User: What is the target, and where does the binder sit on it?

Target sequence: MMKHFVAAIMMISAMPVQADVYRYTCRVDGKSLAVRIDDARKTLRWRNKTYAITVQEDCAKFGWRATRPGEAFDFCTATQGYADFQQGDRLIQCDQDR

Starting binder: MSLEEVRGKIRRKFLDKFQKSPEFQKLIEELVKKYKLDSEGRSKVKWKIWRGFGRFLEETIEKLIEQGILDEKEIEKKVKEKVKEYLRNL

Reply: The target is a C-type lysozyme inhibitor domain-containing protein from Methylobacteriaceae. Its site is mostly strands, with Y82 and L91 offering nonpolar surface among polar residues such as Q80, D84, Q93 and D95. The 90-residue minibinder meets it mainly through helices 1 and 3. The structures and binding effects, however plausible, are predictions rather than measurements.

User: Does changing the starting binder with W50R leave binding intact?

Reply: No, it is predicted to impair binding severely. W50, on helix 3, rests against target L91 and Q93, and with arginine no reliable pose emerges. A flexible, charged side chain is probably a poor substitute for a broad ring beside leucine. The start remains the working design.

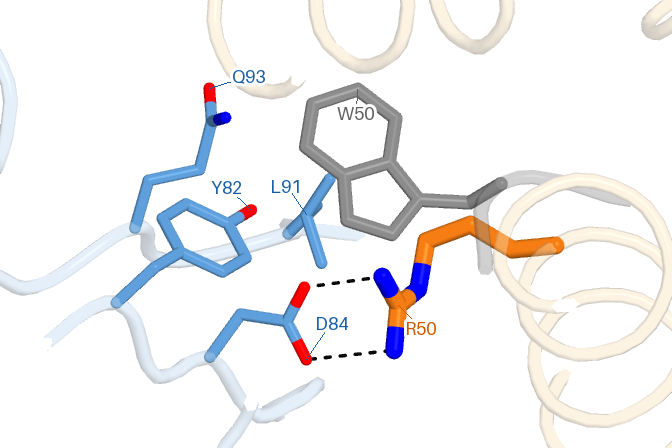
W50R with target Y82, D84, L91 and Q93, showing the old side chain in gray, the new in orange and target residues in blue. Dashes in these pictures mark polar contacts in a single prediction; only those that persist from model to model count as bonds in the text.

User: Is the D16Q, W47T variant a stronger or weaker binder than the working design?

Reply: A weaker one, by prediction, so it is dropped. Binder D16 hydrogen-bonds to target Q93, while W47 lies across target C76, D84, F85, Q86 and L91. The variant cannot be placed with confidence. Threonine seems too small to cover that patch, though either change could contribute.

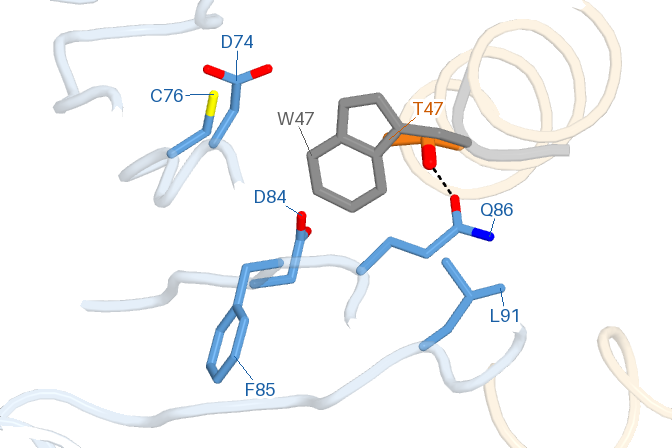
W47T with target C76, D84, F85, Q86 and L91.

User: Does E58S push affinity up or down?

Reply: Neither direction, the predictions suggest. Binder E58, on helix 3, hydrogen-bonds to target T79, whereas serine only grazes T79 and Y82. That bond apparently brings little net benefit. The working design keeps E58.

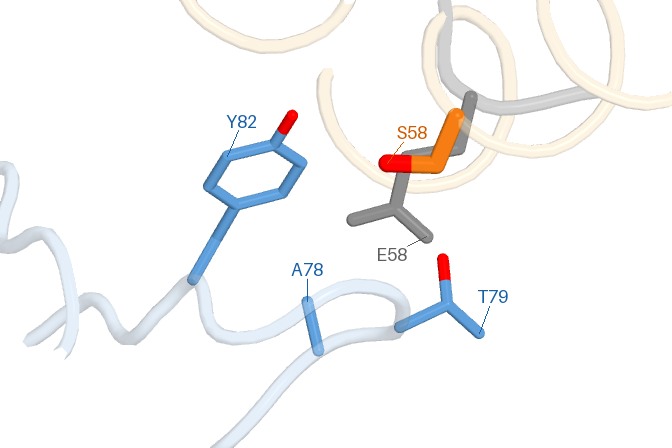
E58S with target A78, T79 and Y82.

User: How would R11M with L15N change the interaction?

Reply: It is expected to stay about the same, and neither change is kept. On helix 1, methionine preserves R11's packing against target Y82 but loses its salt bridge to D84. Position 15 trades packing on target Q93 for a hydrogen bond to Y82. Other helix 1 contacts fall away, perhaps offset by a new salt bridge from binder E62 to target K61.

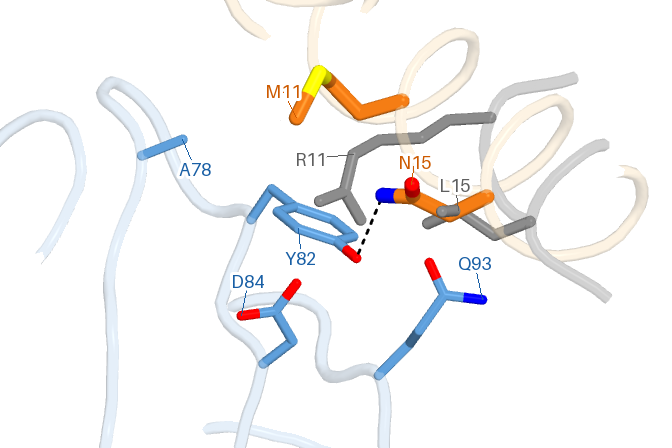
R11M and L15N with target Y82, D84 and Q93.

User: Does R12D with S43K strengthen or weaken the complex?

Reply: It greatly weakens the modelled complex and is discarded. Binder R12 forms a salt bridge with target D95 and lies against R27 despite their like charge; binder S43 has a backbone hydrogen bond with target Q86. Aspartate might repel D95, but with paired changes and no dependable pose, that is conjecture.

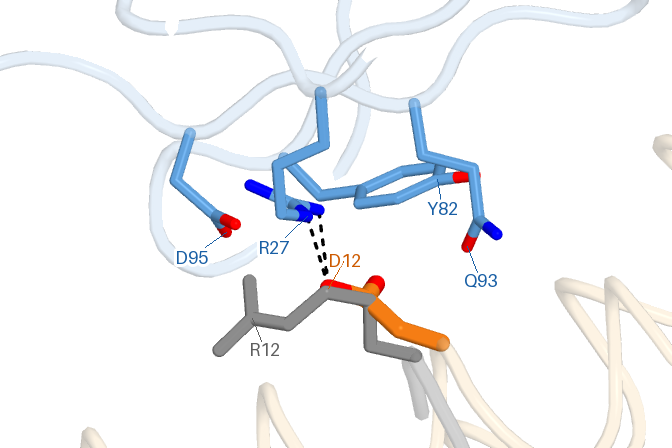
R12D with target R27, Q93 and D95.

User: Does E58V leave binding intact?

Reply: Yes, and predicted binding improves greatly. Valine gives up the hydrogen bond to target T79 and packs against Y82. Elsewhere, binder W50 gains contact with target D84, while G8 and W47 lose theirs with target Y82 and L91, respectively. Since serine brings no gain here, the benefit probably comes from nonpolar contact with the ring more than from removing a charge. E58V enters the working design.

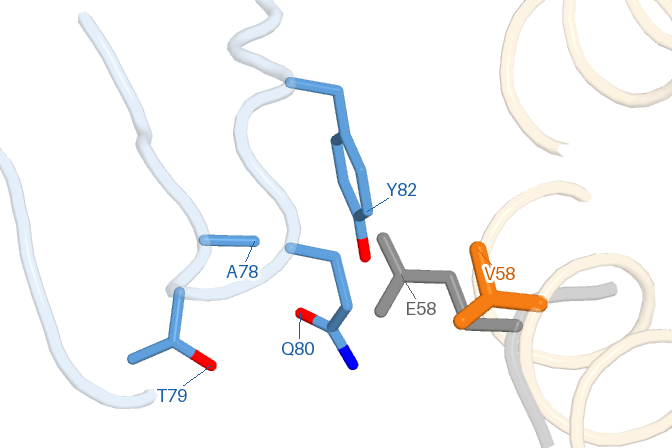
E58V with target T79, Q80 and Y82.

User: Which better describes S43L with W47S, a stronger binder or a weaker one?

Reply: A much weaker one in the predictions, so it is set aside. No trustworthy pose remains. Serine presumably cannot replace W47's spread over target C76, D84, F85 and Q86, although leucine could also disturb S43's backbone bond with Q86.

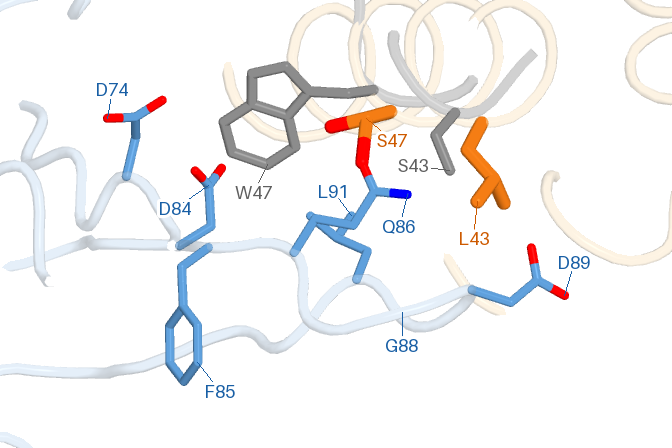
W47S and S43L with target D84, F85, Q86 and L91.

User: Do I49Y and V58E together move affinity up or down?

Reply: Far down, as computed, and both are rejected. Binder position 49 has no steady target contact before or after. Glutamate at 58 exchanges packing on target Y82 for the old T79 bond, and binder F24 loses target L91. Undoing the valine plausibly explains the fall, though I49Y may add to it.

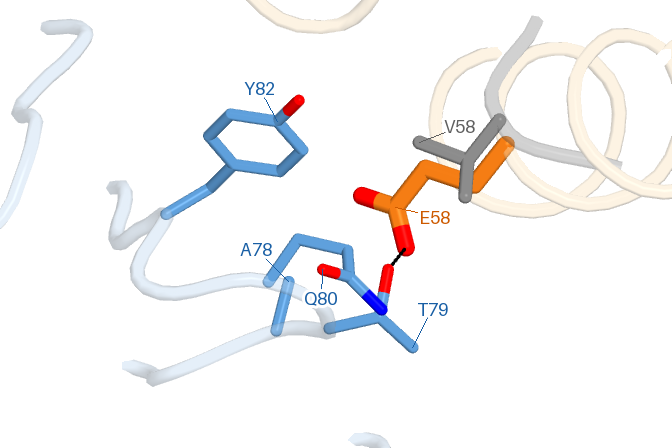
V58E with target T79, Q80 and Y82.

User: How would W50F with R51M affect the interaction?

Reply: They are predicted to weaken it, so the working design stands. Phenylalanine still meets target D84, L91 and Q93, but methionine only brushes C76 and D84, where R51 packs against C76. Binder W47 regains target L91. Either the smaller ring or the looser contact at 51 could be responsible.

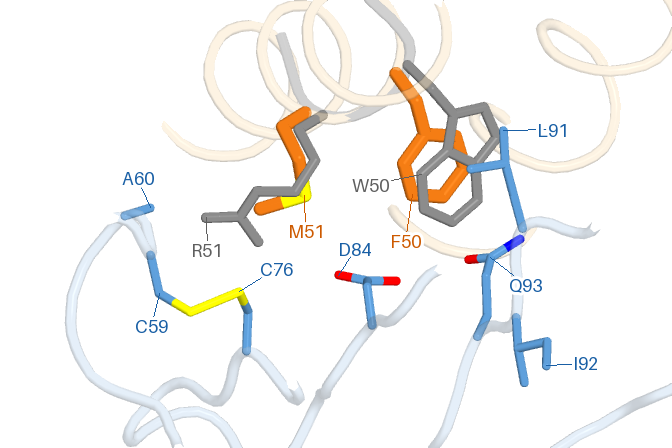
W50F and R51M with target C76, D84, L91 and Q93.

User: Does G8N with E40K strengthen or weaken the complex?

Reply: It strengthens the predicted complex, and both changes join the working design. G8 has no steady target contact, while asparagine's amide can reach the backbone of target Q80 for a hydrogen bond. Binder position 40 makes no lasting contact either way. The new bond is a plausible cause, but this step does not separate it from the charge reversal.

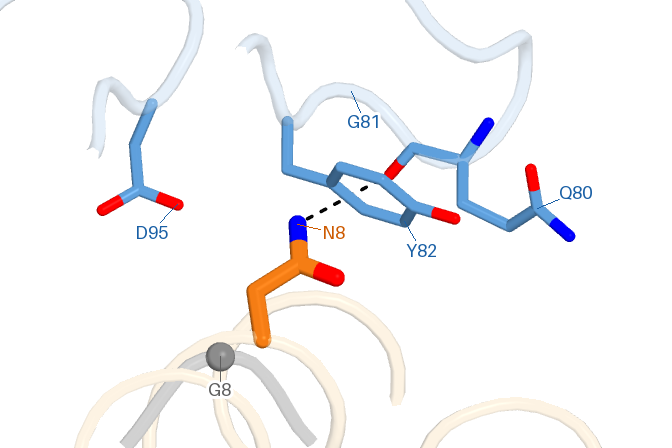
G8N with target Q80, G81, Y82 and D95.

User: Is binding intact after N8V and R12Y?

Reply: No, it is expected to suffer badly, and neither is kept. Valine loses the bond to target Q80 and scarcely reaches D95. Tyrosine still packs against target R27 and Q93 but lacks R12's salt bridge to D95 and backbone bond with Q93. Binder R7 also loses contacts with Q80, and R11 switches from target D84 to D95. Packing alone seems unable to replace this polar network.

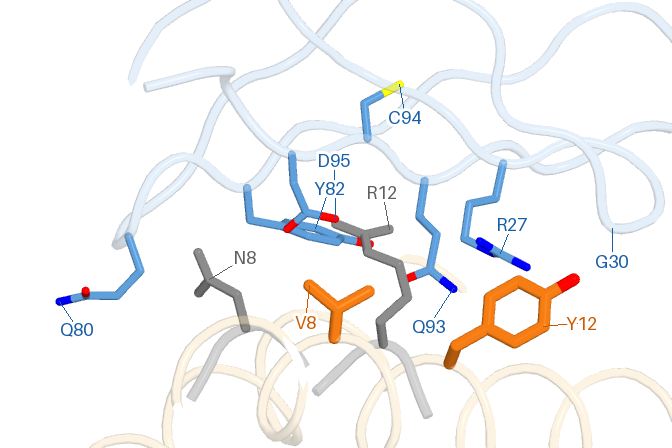
R12Y and N8V with target R27, Q80, Q93 and D95.

User: Does L15Q make a stronger binder or a weaker one?

Reply: A far weaker one, by prediction, so leucine stays. L15 rests against target Q93, and the glutamine variant has no convincing pose. Lost packing may matter in this background, but polarity alone cannot explain it, since asparagine is tolerated alongside R11M.

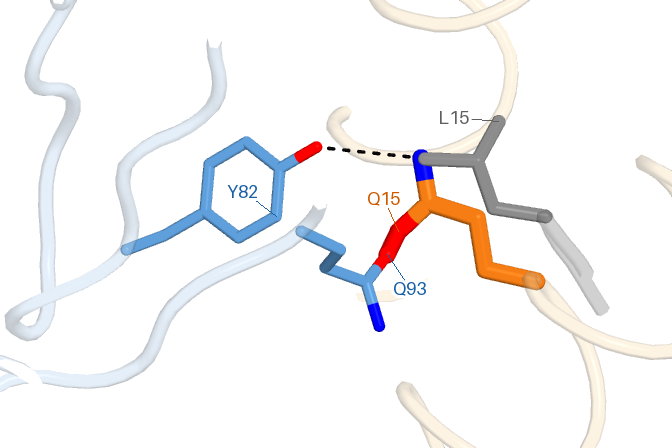
L15Q with target Y82 and Q93.

User: Which way do R7K, R11P, R12M and L15V together push affinity?

Reply: Sharply down in the predictions, and all are dropped. The original residues hold helix 1 against target Q80, Y82, D84, Q93 and D95; the variant's placement is uncertain. Proline may distort the helix and methionine cannot form a salt bridge, but neither effect is isolated.

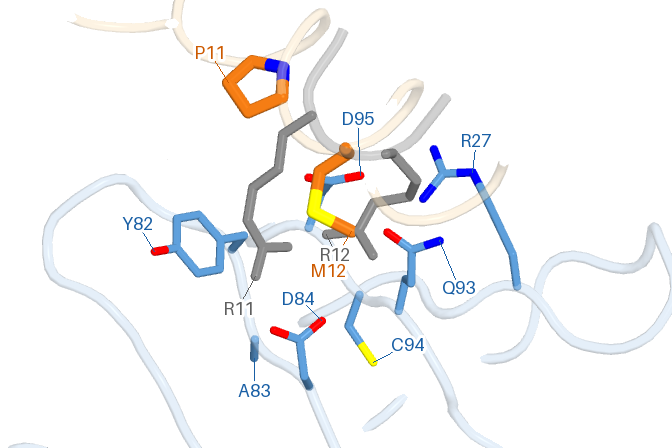
R12M and R11P, laid onto the earlier design's pose, with target R27, Y82, D84 and D95.

User: How would N8Y, R11K, R12A and E62D change the interaction?

Reply: They are expected to weaken it greatly, so none is retained. Binder N8 and E62 hydrogen-bond to target Q80, while R11 and R12 pair with target D84 and D95. The new contacts cannot be read reliably. Alanine removes a charge, and the other replacements may misplace their polar groups.

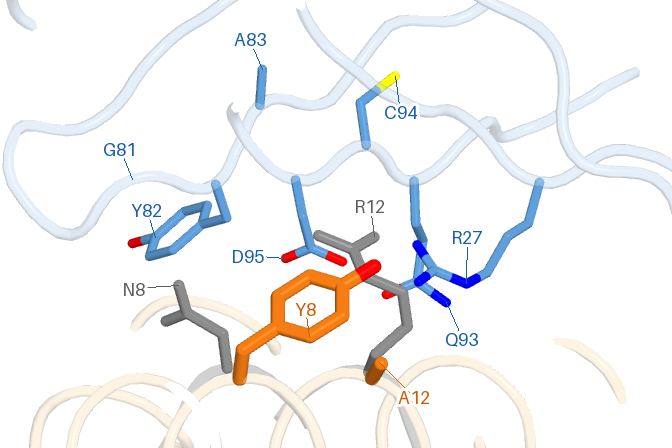
N8Y and R12A, laid onto the earlier design's pose, with target R27, Y82, Q93 and D95.

User: Do D16T, K46Y, W47Y and V58Y strengthen or weaken the complex?

Reply: They severely weaken the computed complex, leaving the working design unchanged. Binder D16 only skims target Q93, but K46 pairs with target D89, W47 covers the patch around target F85, and V58 meets target Y82. The tyrosines may fit these places poorly, though there is no credible pose to show it.

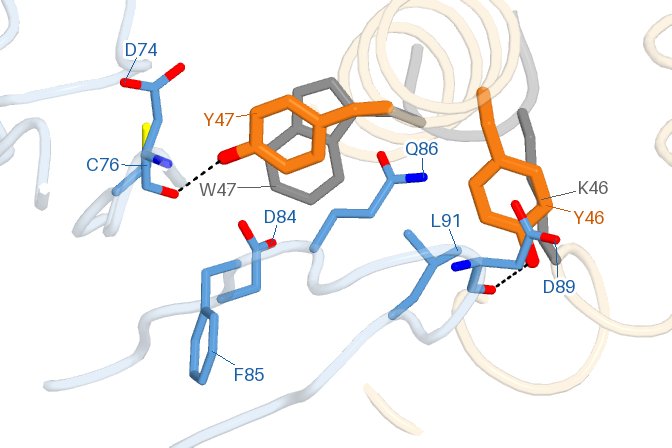
W47Y and K46Y with target D84, F85, Q86, D89 and L91.

User: Does R11V with D16A leave binding intact?

Reply: No, predicted binding is heavily impaired, and the pair is dropped. Valine keeps contact with target Y82 but loses the D84 salt bridge; alanine, like D16, hardly reaches target Q93. Binder L15 also loses its packing on Q93, and S43 a bond to target Q86. Because R11M with L15N gives up the same bridge harmlessly, these wider shifts or valine's low helix preference may matter more.

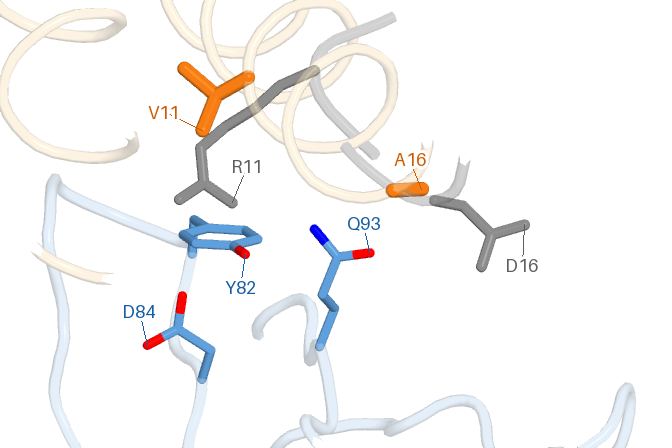
R11V and D16A with target Y82, D84 and Q93.

User: Is the L15Q, D16N, R55V, Q67K variant a stronger or weaker binder?

Reply: A stronger one, as modelled, and it becomes the working design. Q15 exchanges packing on target Q93 for a hydrogen bond to Y82, while N16 turns a faint contact with Q93 into a hydrogen bond. V55 newly grazes target A78 and Y82, and position 67 still has no steady contact. Binder N8 moves from target Q80 to D95, and R11 loses its bridge to target D84. L15Q alone is very damaging, so its companions evidently compensate, perhaps through N16 taking over Q93, though none is tested singly.

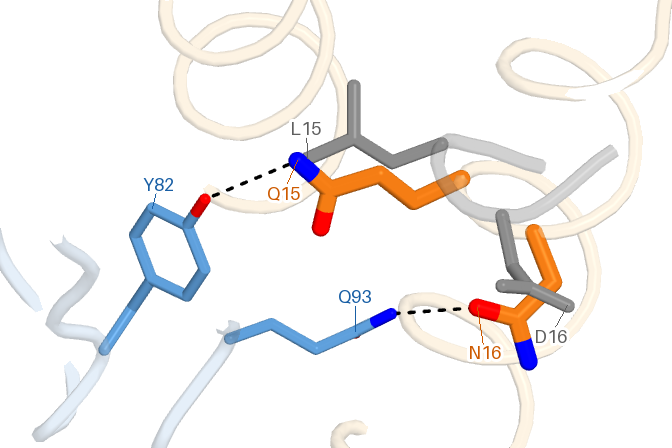
L15Q and D16N with target Y82 and Q93.

User: Which design is best overall?

Reply: This working design, predicted to bind far better than the start, with a confidently modelled interface. It carries G8N, L15Q, D16N, E40K, R55V, E58V and Q67K.

Final sequence: MSLEEVRNKIRRKFQNKFQKSPEFQKLIEELVKKYKLDSKGRSKVKWKIWRGFGVFLVETIEKLIEKGILDEKEIEKKVKEKVKEYLRNL

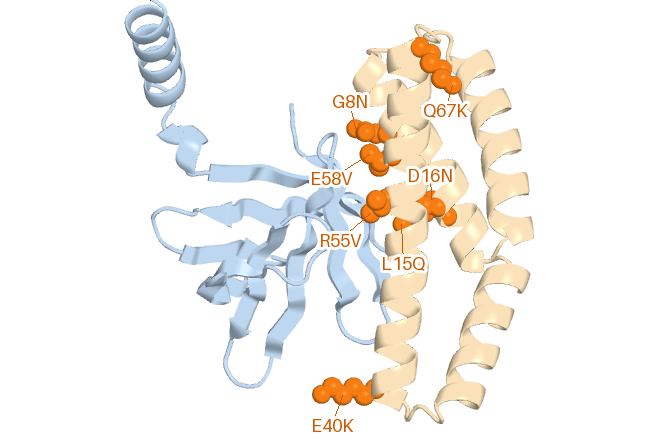
The whole final complex, with the target pale blue, the binder pale orange and side chains that differ from the start as orange spheres.

User: What does this target want from a binder?

Reply: On helix 3, the predictions favor a compact nonpolar residue at 58 against target Y82, the clearest single gain. They also favor tryptophans at 47 and 50, covering the strand surface around target F85, L91 and Q93, with binder R51 beside target C76 and D84.

On helix 1, they favor arginines at 7, 11 and 12, facing target Q80, Y82 and D95. Amides at 8, 15 and 16 suit the same region and nearby Q93, although their support comes only from combined changes.

They argue against arginine at 50, a return to glutamate at 58, and glutamine at 15 on its own. Combined changes also warn against shrinking W47, replacing R12 or putting proline in helix 1.